Interviewer: The target is the double zinc ribbon from Streptococcus.

Target sequence: MKKCLRCKHNNNDENNYCIKCGAPLKNVCTNVRCPNWENNNQLPDEAAFCPLCGSETLFKTYGLASSSLDIKDEDLPF

Starting minibinder: SSEMEEVERLFRRYERQLPEKQRRKFRELLRELRKRSEYMGLKEAGYDVAEEFIKESKDIAEALDIAKNFMKMVKEVLS

Predicted starting complex, target first:
């Protein structure tokens, strides 16, 4: 079982996307010229950027991983 | 080129196995591939087409899946 980071639904390990919300279940590089994309290597869930090429990860594009440069809660009134 | 003709032949063989939505997007990628392959190598054209497709897509996860299958086809012809 693989738990969706967006909606928390437990999905079949073989699924690439959550059956309840459509979010990706596996973090991957979005750069087609990167070995991590070529080899379909899974990246850490927390990675906003590919550790090899620096491109945004799939989870970053879905808002599931945040850049350290994103605006912090302490910098903004709620 | 004969390589481009082989890619199109491969696509025709496997297109029935693709969902209709993906099938249409593959055809657009093949049209762009044919155009670019007139002035660059097929492999380079394939990467350029795939990269641009992902950049313009609103559904990045779907675009990555389509691009992966598209590049598999291109590489199979070149292998």
């Amino acid at each position: 079982m693989k738990k969706c980071l967006r909606c928390k639904h437990n999905n079949n390990d073989e699924n690439n996307y959550c059956i309840k919300c459509g979010a990706p279940l596996k973090n991957v590089c979005t750069n087609v010229r990167c070995p991590n994309w070529e080899n379909n290597n899974q990246l850490p869930d927390e990675a906003a950027f590919c550790p090899l090429c620096g491109s945004e990860t799939l989870f970053k594009t879905y808002g599931l991983a945040s850049s350290s440069l994103d605006i912090k809660d302490e910098d903004l009134p709620f | 080129s004969s390589e481009m003709e082989e890619v199109e032949r491969l696509f025709r063989r496997y297109e029935r196995q693709l969902p209709e939505k993906q099938r249409r997007k593959f055809r657009e990628l093949l049209r762009e591939l044919r155009k670019r392959s007139e002035y660059m190598g097929l492999k380079e054209a394939g990467y350029d087409v795939a990269e641009e497709f992902i950049k313009e897509s609103k559904d990045i996860a779907e675009a990555l899946d389509i691009a992966k299958n598209f590049m598999k086809m291109v590489k199979e012809v070149l292998s």

Designer: All structures and outcomes here come from computed models of the interface, not from measurements.

Interviewer: Binder K68 lies against target W37 and hydrogen-bonds to the backbone there and at E38, while binder K72 makes no lasting contact. Does K68R+K72N favour complex formation?

Designer: It is predicted to, and this variant becomes the baseline. The arginine keeps the W37 contacts, gives up the E38 bond, and both packs against and hydrogen-bonds to target N40. Its longer reach may help, though K72N, still off the interface, could contribute.

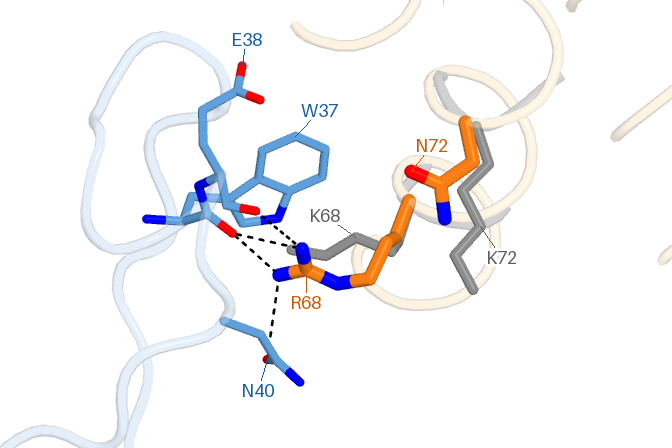
K68R+K72N near target W37, E38 and N40, with old side chains gray, new ones orange and target residues blue. Each close-up shows one of several predicted models, with close polar atoms joined by dashes; the discussion ignores those that don't recur across predictions.

Interviewer: Binder E44 and E51 form salt bridges with target R33, and binder L64 rests on target T30. If we make E44I+E51V+L64W, do we lose affinity?

Designer: Yes, predicted affinity falls sharply, and no reliable bound arrangement emerges. Removing the acids probably costs attraction to R33, and tryptophan may be too bulky.

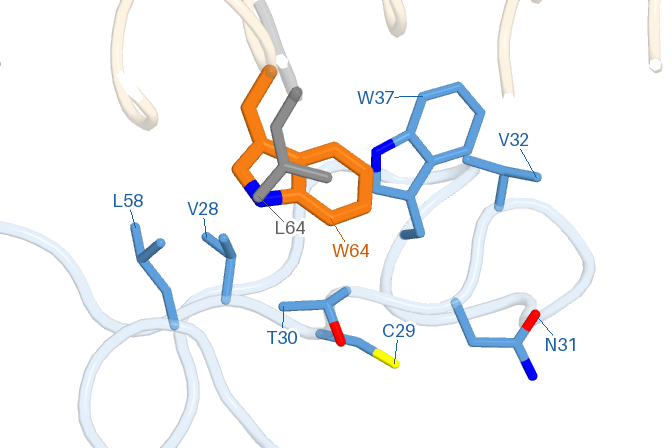
L64W overlaid on the baseline's pose, near target T30, W37 and L58.

Interviewer: Binder Y47 hydrogen-bonds to target E38. Binder A61 nestles among target Y17, L58 and Y62, with a backbone hydrogen bond to Y17, which binder E62 grazes. Does Y47F+A61V+E62D favour binding or disfavour it?

Designer: It strongly disfavours it in the model. Those hydrogen bonds vanish, as does the one from binder D59 to target Y62. Phenylalanine lacks the hydroxyl, and branched valine may shift the binder's fourth helix.

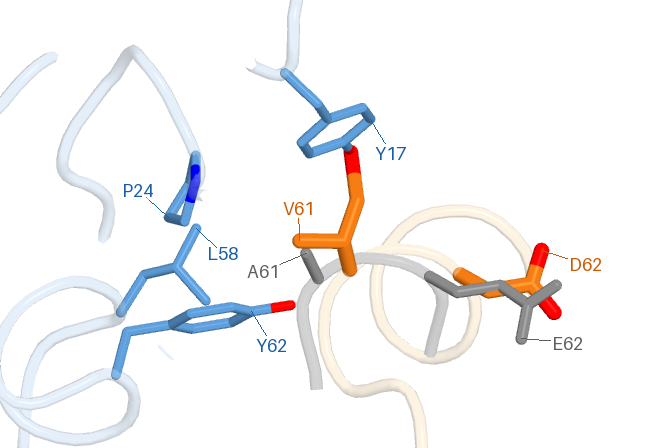
A61V+E62D near target Y17, L58 and Y62.

Interviewer: E51D+L64I changes the binder's partners for target R33 and T30. Is it worth synthesizing for tighter binding?

Designer: No, it is expected to bind worse. Isoleucine still meets T30, but aspartate only brushes R33, probably too short to keep the salt bridge.

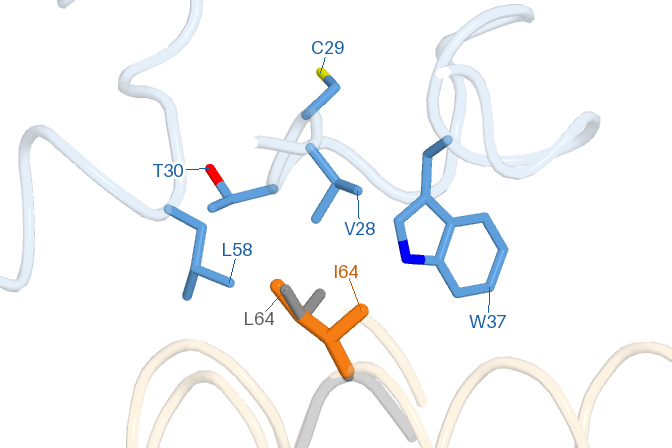
L64I near target T30, W37 and L58.

Interviewer: Binder I60 and A61 both touch target L58, and binder A67 skims target W37. Is complex formation favoured by I60Q+A61W+A67Y?

Designer: It is heavily disfavoured in the prediction, which cannot place the binder convincingly. Large rings may crowd this helix face, and polar glutamine may suit the leucine poorly.

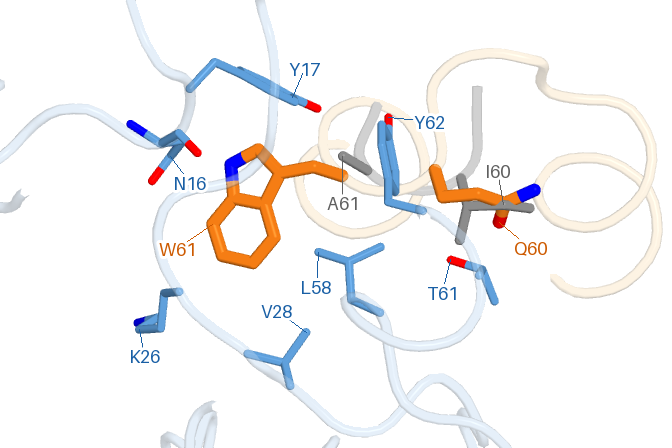
I60Q+A61W near target Y17, L58 and Y62.

Interviewer: Binder K75 pairs with target E38, while binder E15 and K43 have no persistent partners on the target. Would E15M+K43R+K75F cost affinity?

Designer: Yes, computed affinity drops. None of the new residues engages the target, and E38 loses both that salt bridge and its packing with binder Y47. Which change matters is unclear.

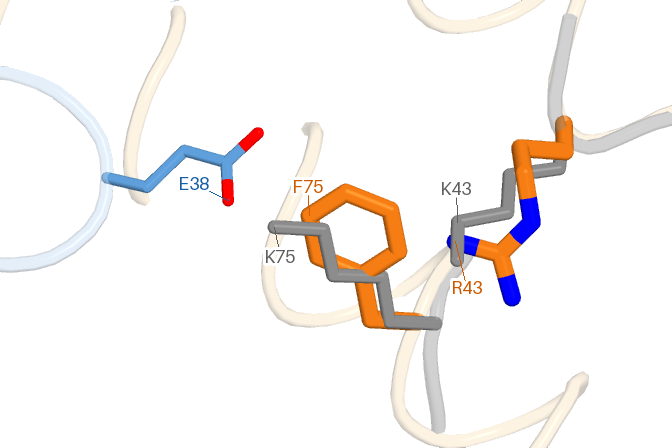
K43R+K75F with target E38.

Interviewer: Binder A61 faces target Y17, and binder R68 hydrogen-bonds to target W37 and N40. Does A61L+R68W help binding or hinder it?

Designer: It hinders modelled binding. Both replacements still pack, but their hydrogen bonds go, as does binder D59's. Greasy bulk seems a poor substitute for polar contacts here.

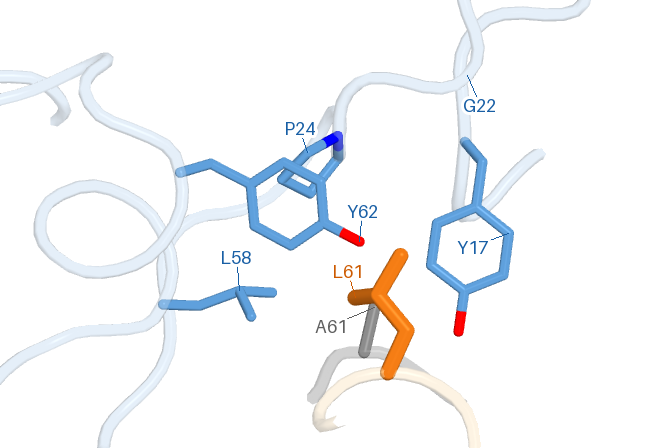
A61L near target Y17, L58 and Y62.

Interviewer: E51R+R68Y replaces the acid facing target R33 and the arginine on target W37 and N40. Is it worth making?

Designer: No, predicted binding is far worse. The salt bridge disappears, and the new positive charge probably repels R33. Tyrosine keeps the packing without the hydrogen bonds.

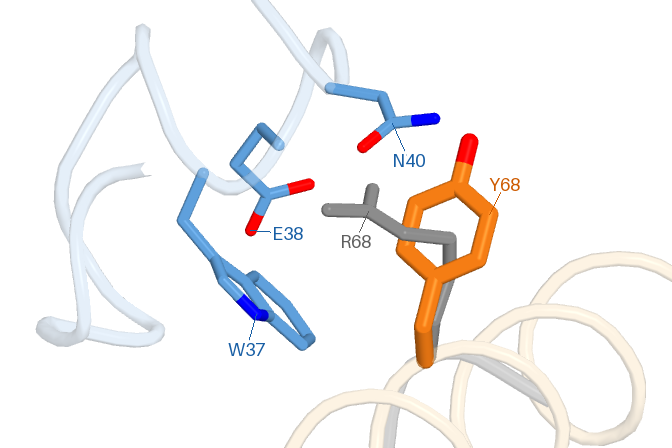
R68Y near target W37, E38 and N40.

Interviewer: Binder Y47, E51 and A61 bond to target E38, R33 and Y17, respectively. Is complex formation favoured or disfavoured by Y47F+E51D+A61S?

Designer: Disfavoured, the model suggests. Serine hydrogen-bonds to Y17 but no longer packs against target L58. The bonds to E38 and R33 also go, plausibly through the missing hydroxyl and shorter acid.

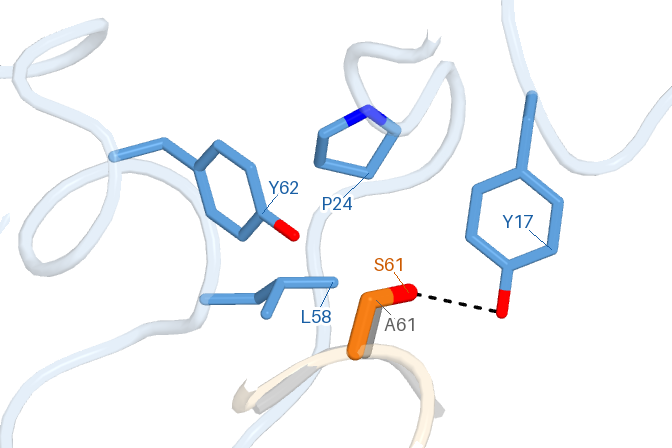
A61S near target Y17, L58 and Y62.

Interviewer: Binder A61 sits against target Y17, L58 and Y62, and binder A67 hardly reaches target W37. Do we lose affinity with A61R+A67G?

Designer: Yes, the predicted loss is large. Arginine finds the backbone of target G22 but leaves L58, and binder D59 releases Y62. The site probably cannot fit so long a side chain, and glycine may loosen the helix.

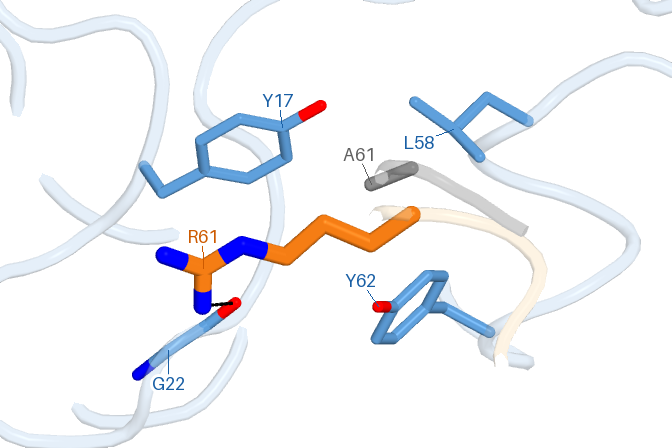
A61R near target Y17, G22, L58 and Y62.

Interviewer: Binder I54 lightly touches target T30 and V32, and binder D65 hydrogen-bonds to target Y17. Does I54V+D65E favour binding?

Designer: It does in the prediction, and both mutations join the baseline. Valine stays marginal, while glutamate keeps the hydrogen bond and also lies against Y17. Its extra methylene may explain the gain, though neither mutation is tested alone.

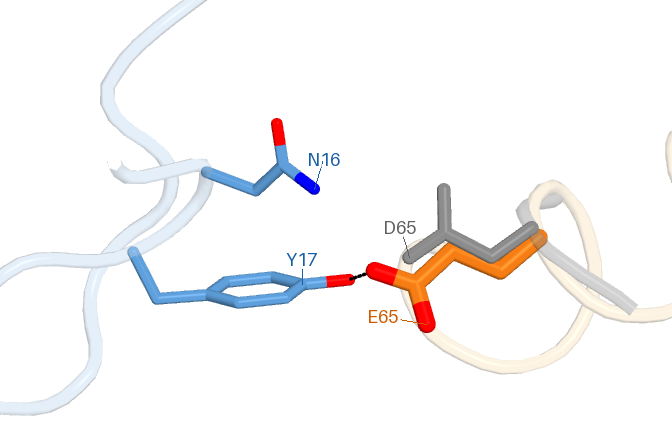
D65E near target N16 and Y17.

Interviewer: Binder Y47 hydrogen-bonds to target E38, and binder I60 leans on target L58. Is Y47R+I60V worth synthesizing for a tighter grip?

Designer: Probably not. Computed binding is about the same, so the baseline stays. Arginine forms a salt bridge with E38 as binder K75 loses its own, and valine adds contact with target T30. Gains and losses may cancel.

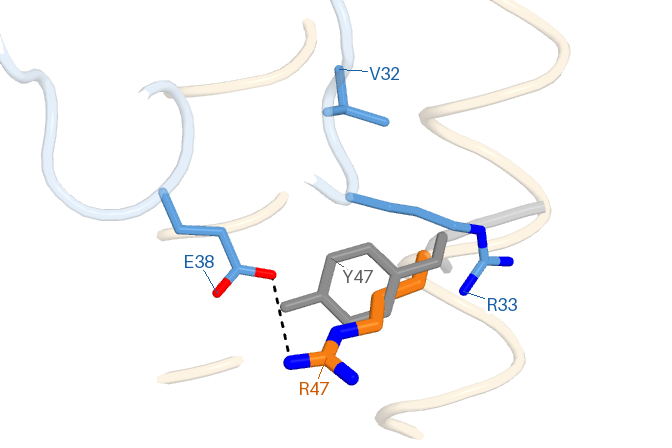
Y47R near target V32, R33 and E38.

Interviewer: Binder I60 meets target L58, binder R68 holds target W37, E38 and N40, and binder K75 also pairs with E38. What does I60V+R68K+K75I do to complex formation?

Designer: Formation is predicted to be favoured, making this the baseline. Valine contacts target T30, L58 and T61, perhaps a snugger fit, and lysine keeps the hydrogen bonds. Isoleucine has no stable contact, so the salt bridge from binder position 75 looks dispensable. No single mutation can take the credit.

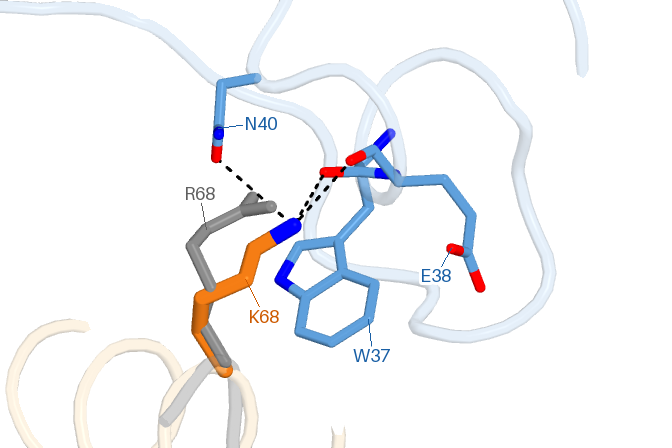
R68K near target W37, E38 and N40.

Interviewer: Binder E65 lies on target Y17, and binder K68 bonds to target W37, E38 and N40. If we make E65D+K68H, does affinity fall?

Designer: Yes, steeply, in the model. Aspartate keeps its hydrogen bond but loses the packing. Histidine touches W37 and E38 without hydrogen bonding, probably lacking lysine's reach and flexibility.

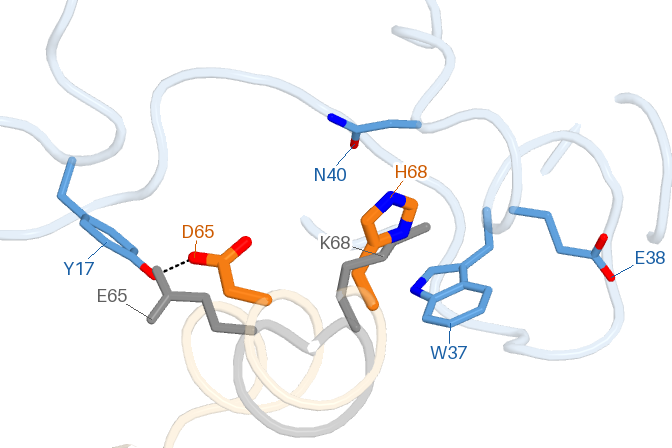
E65D+K68H near target Y17, W37, E38 and N40.

Interviewer: Binder E51 pairs with target R33, and binder V60 sits among target T30, L58 and T61. Does E51F+V60W favour binding or disfavour it?

Designer: It greatly disfavours predicted binding, leaving no trustworthy docked structure. Phenylalanine cannot form a salt bridge, and tryptophan may overfill the valine's site.

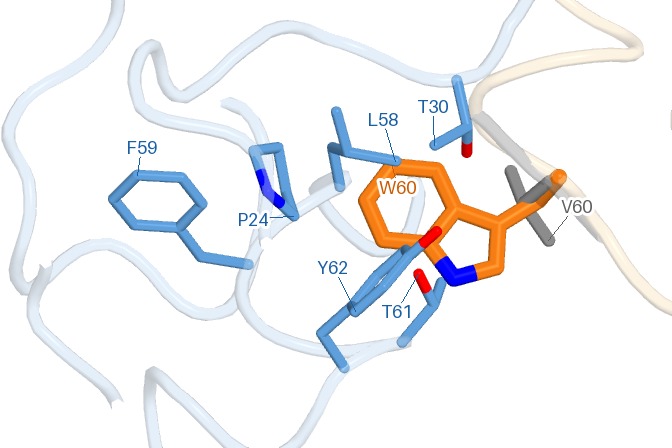
V60W overlaid on the baseline's pose, near target T30, L58 and T61.

Interviewer: Binder D48 forms a salt bridge with target R33, binder A50 grazes target V32, and binder A61 meets target Y17, L58 and Y62. Is D48Y+A50V+A61L worth making?

Designer: No, it is expected to bind much worse. Valine gains packing with V32, but tyrosine forfeits the salt bridge and leucine trades L58 for target P24. Lost charge and crowding probably outweigh the new contact.

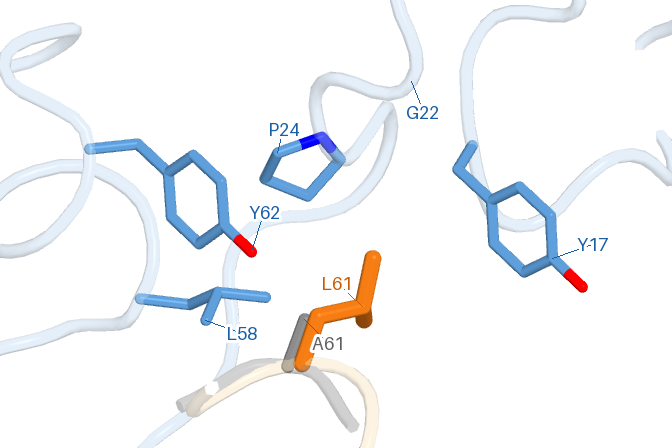
A61L near target Y17, P24, L58 and Y62.

Interviewer: Which design comes out best overall?

Designer: The one carrying I54V+I60V+D65E+K72N+K75I, with lysine restored at binder position 68. Its predicted binding is far better than the starting design's, and its interface is modelled with confidence.

Final sequence: SSEMEEVERLFRRYERQLPEKQRRKFRELLRELRKRSEYMGLKEAGYDVAEEFVKESKDVAEALEIAKNFMNMVIEVLS

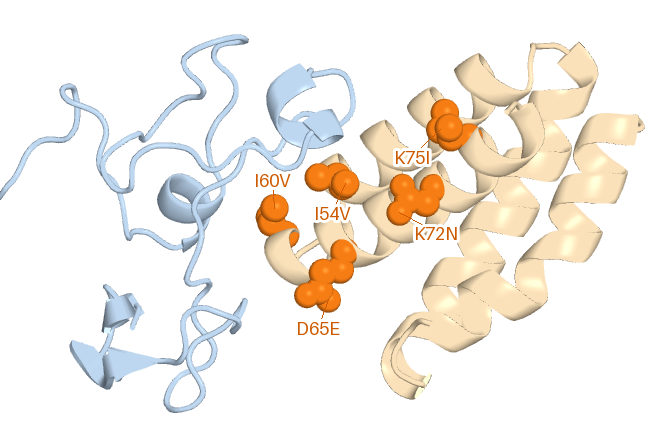
The final complex, with the target pale blue, the binder pale orange and side chains that differ from the start as orange spheres.

Interviewer: What does this target want from a binder?

Designer: On the binder's third helix, the predictions favour acids at 48 and 51 facing target R33, with glutamate's length at 51, and a hydrogen-bond donor such as tyrosine at 47 for target E38. In the following loop, binder D59 bonds to target Y62.

On the fourth helix, they favour modest nonpolar side chains, V60, A61 and L64, against the target patch formed by Y17, T30, L58, T61 and Y62. They also favour glutamate at 65 for target Y17, and lysine or arginine at 68 for target N40 and the backbone around W37, a residue that binder M71 also contacts.

The mutations come in groups, so individual preferences are inferences. Still, the predictions argue against removing or shortening the acids facing target R33, enlarging binder A61, or placing aromatic rings at binder positions 60, 64 or 68.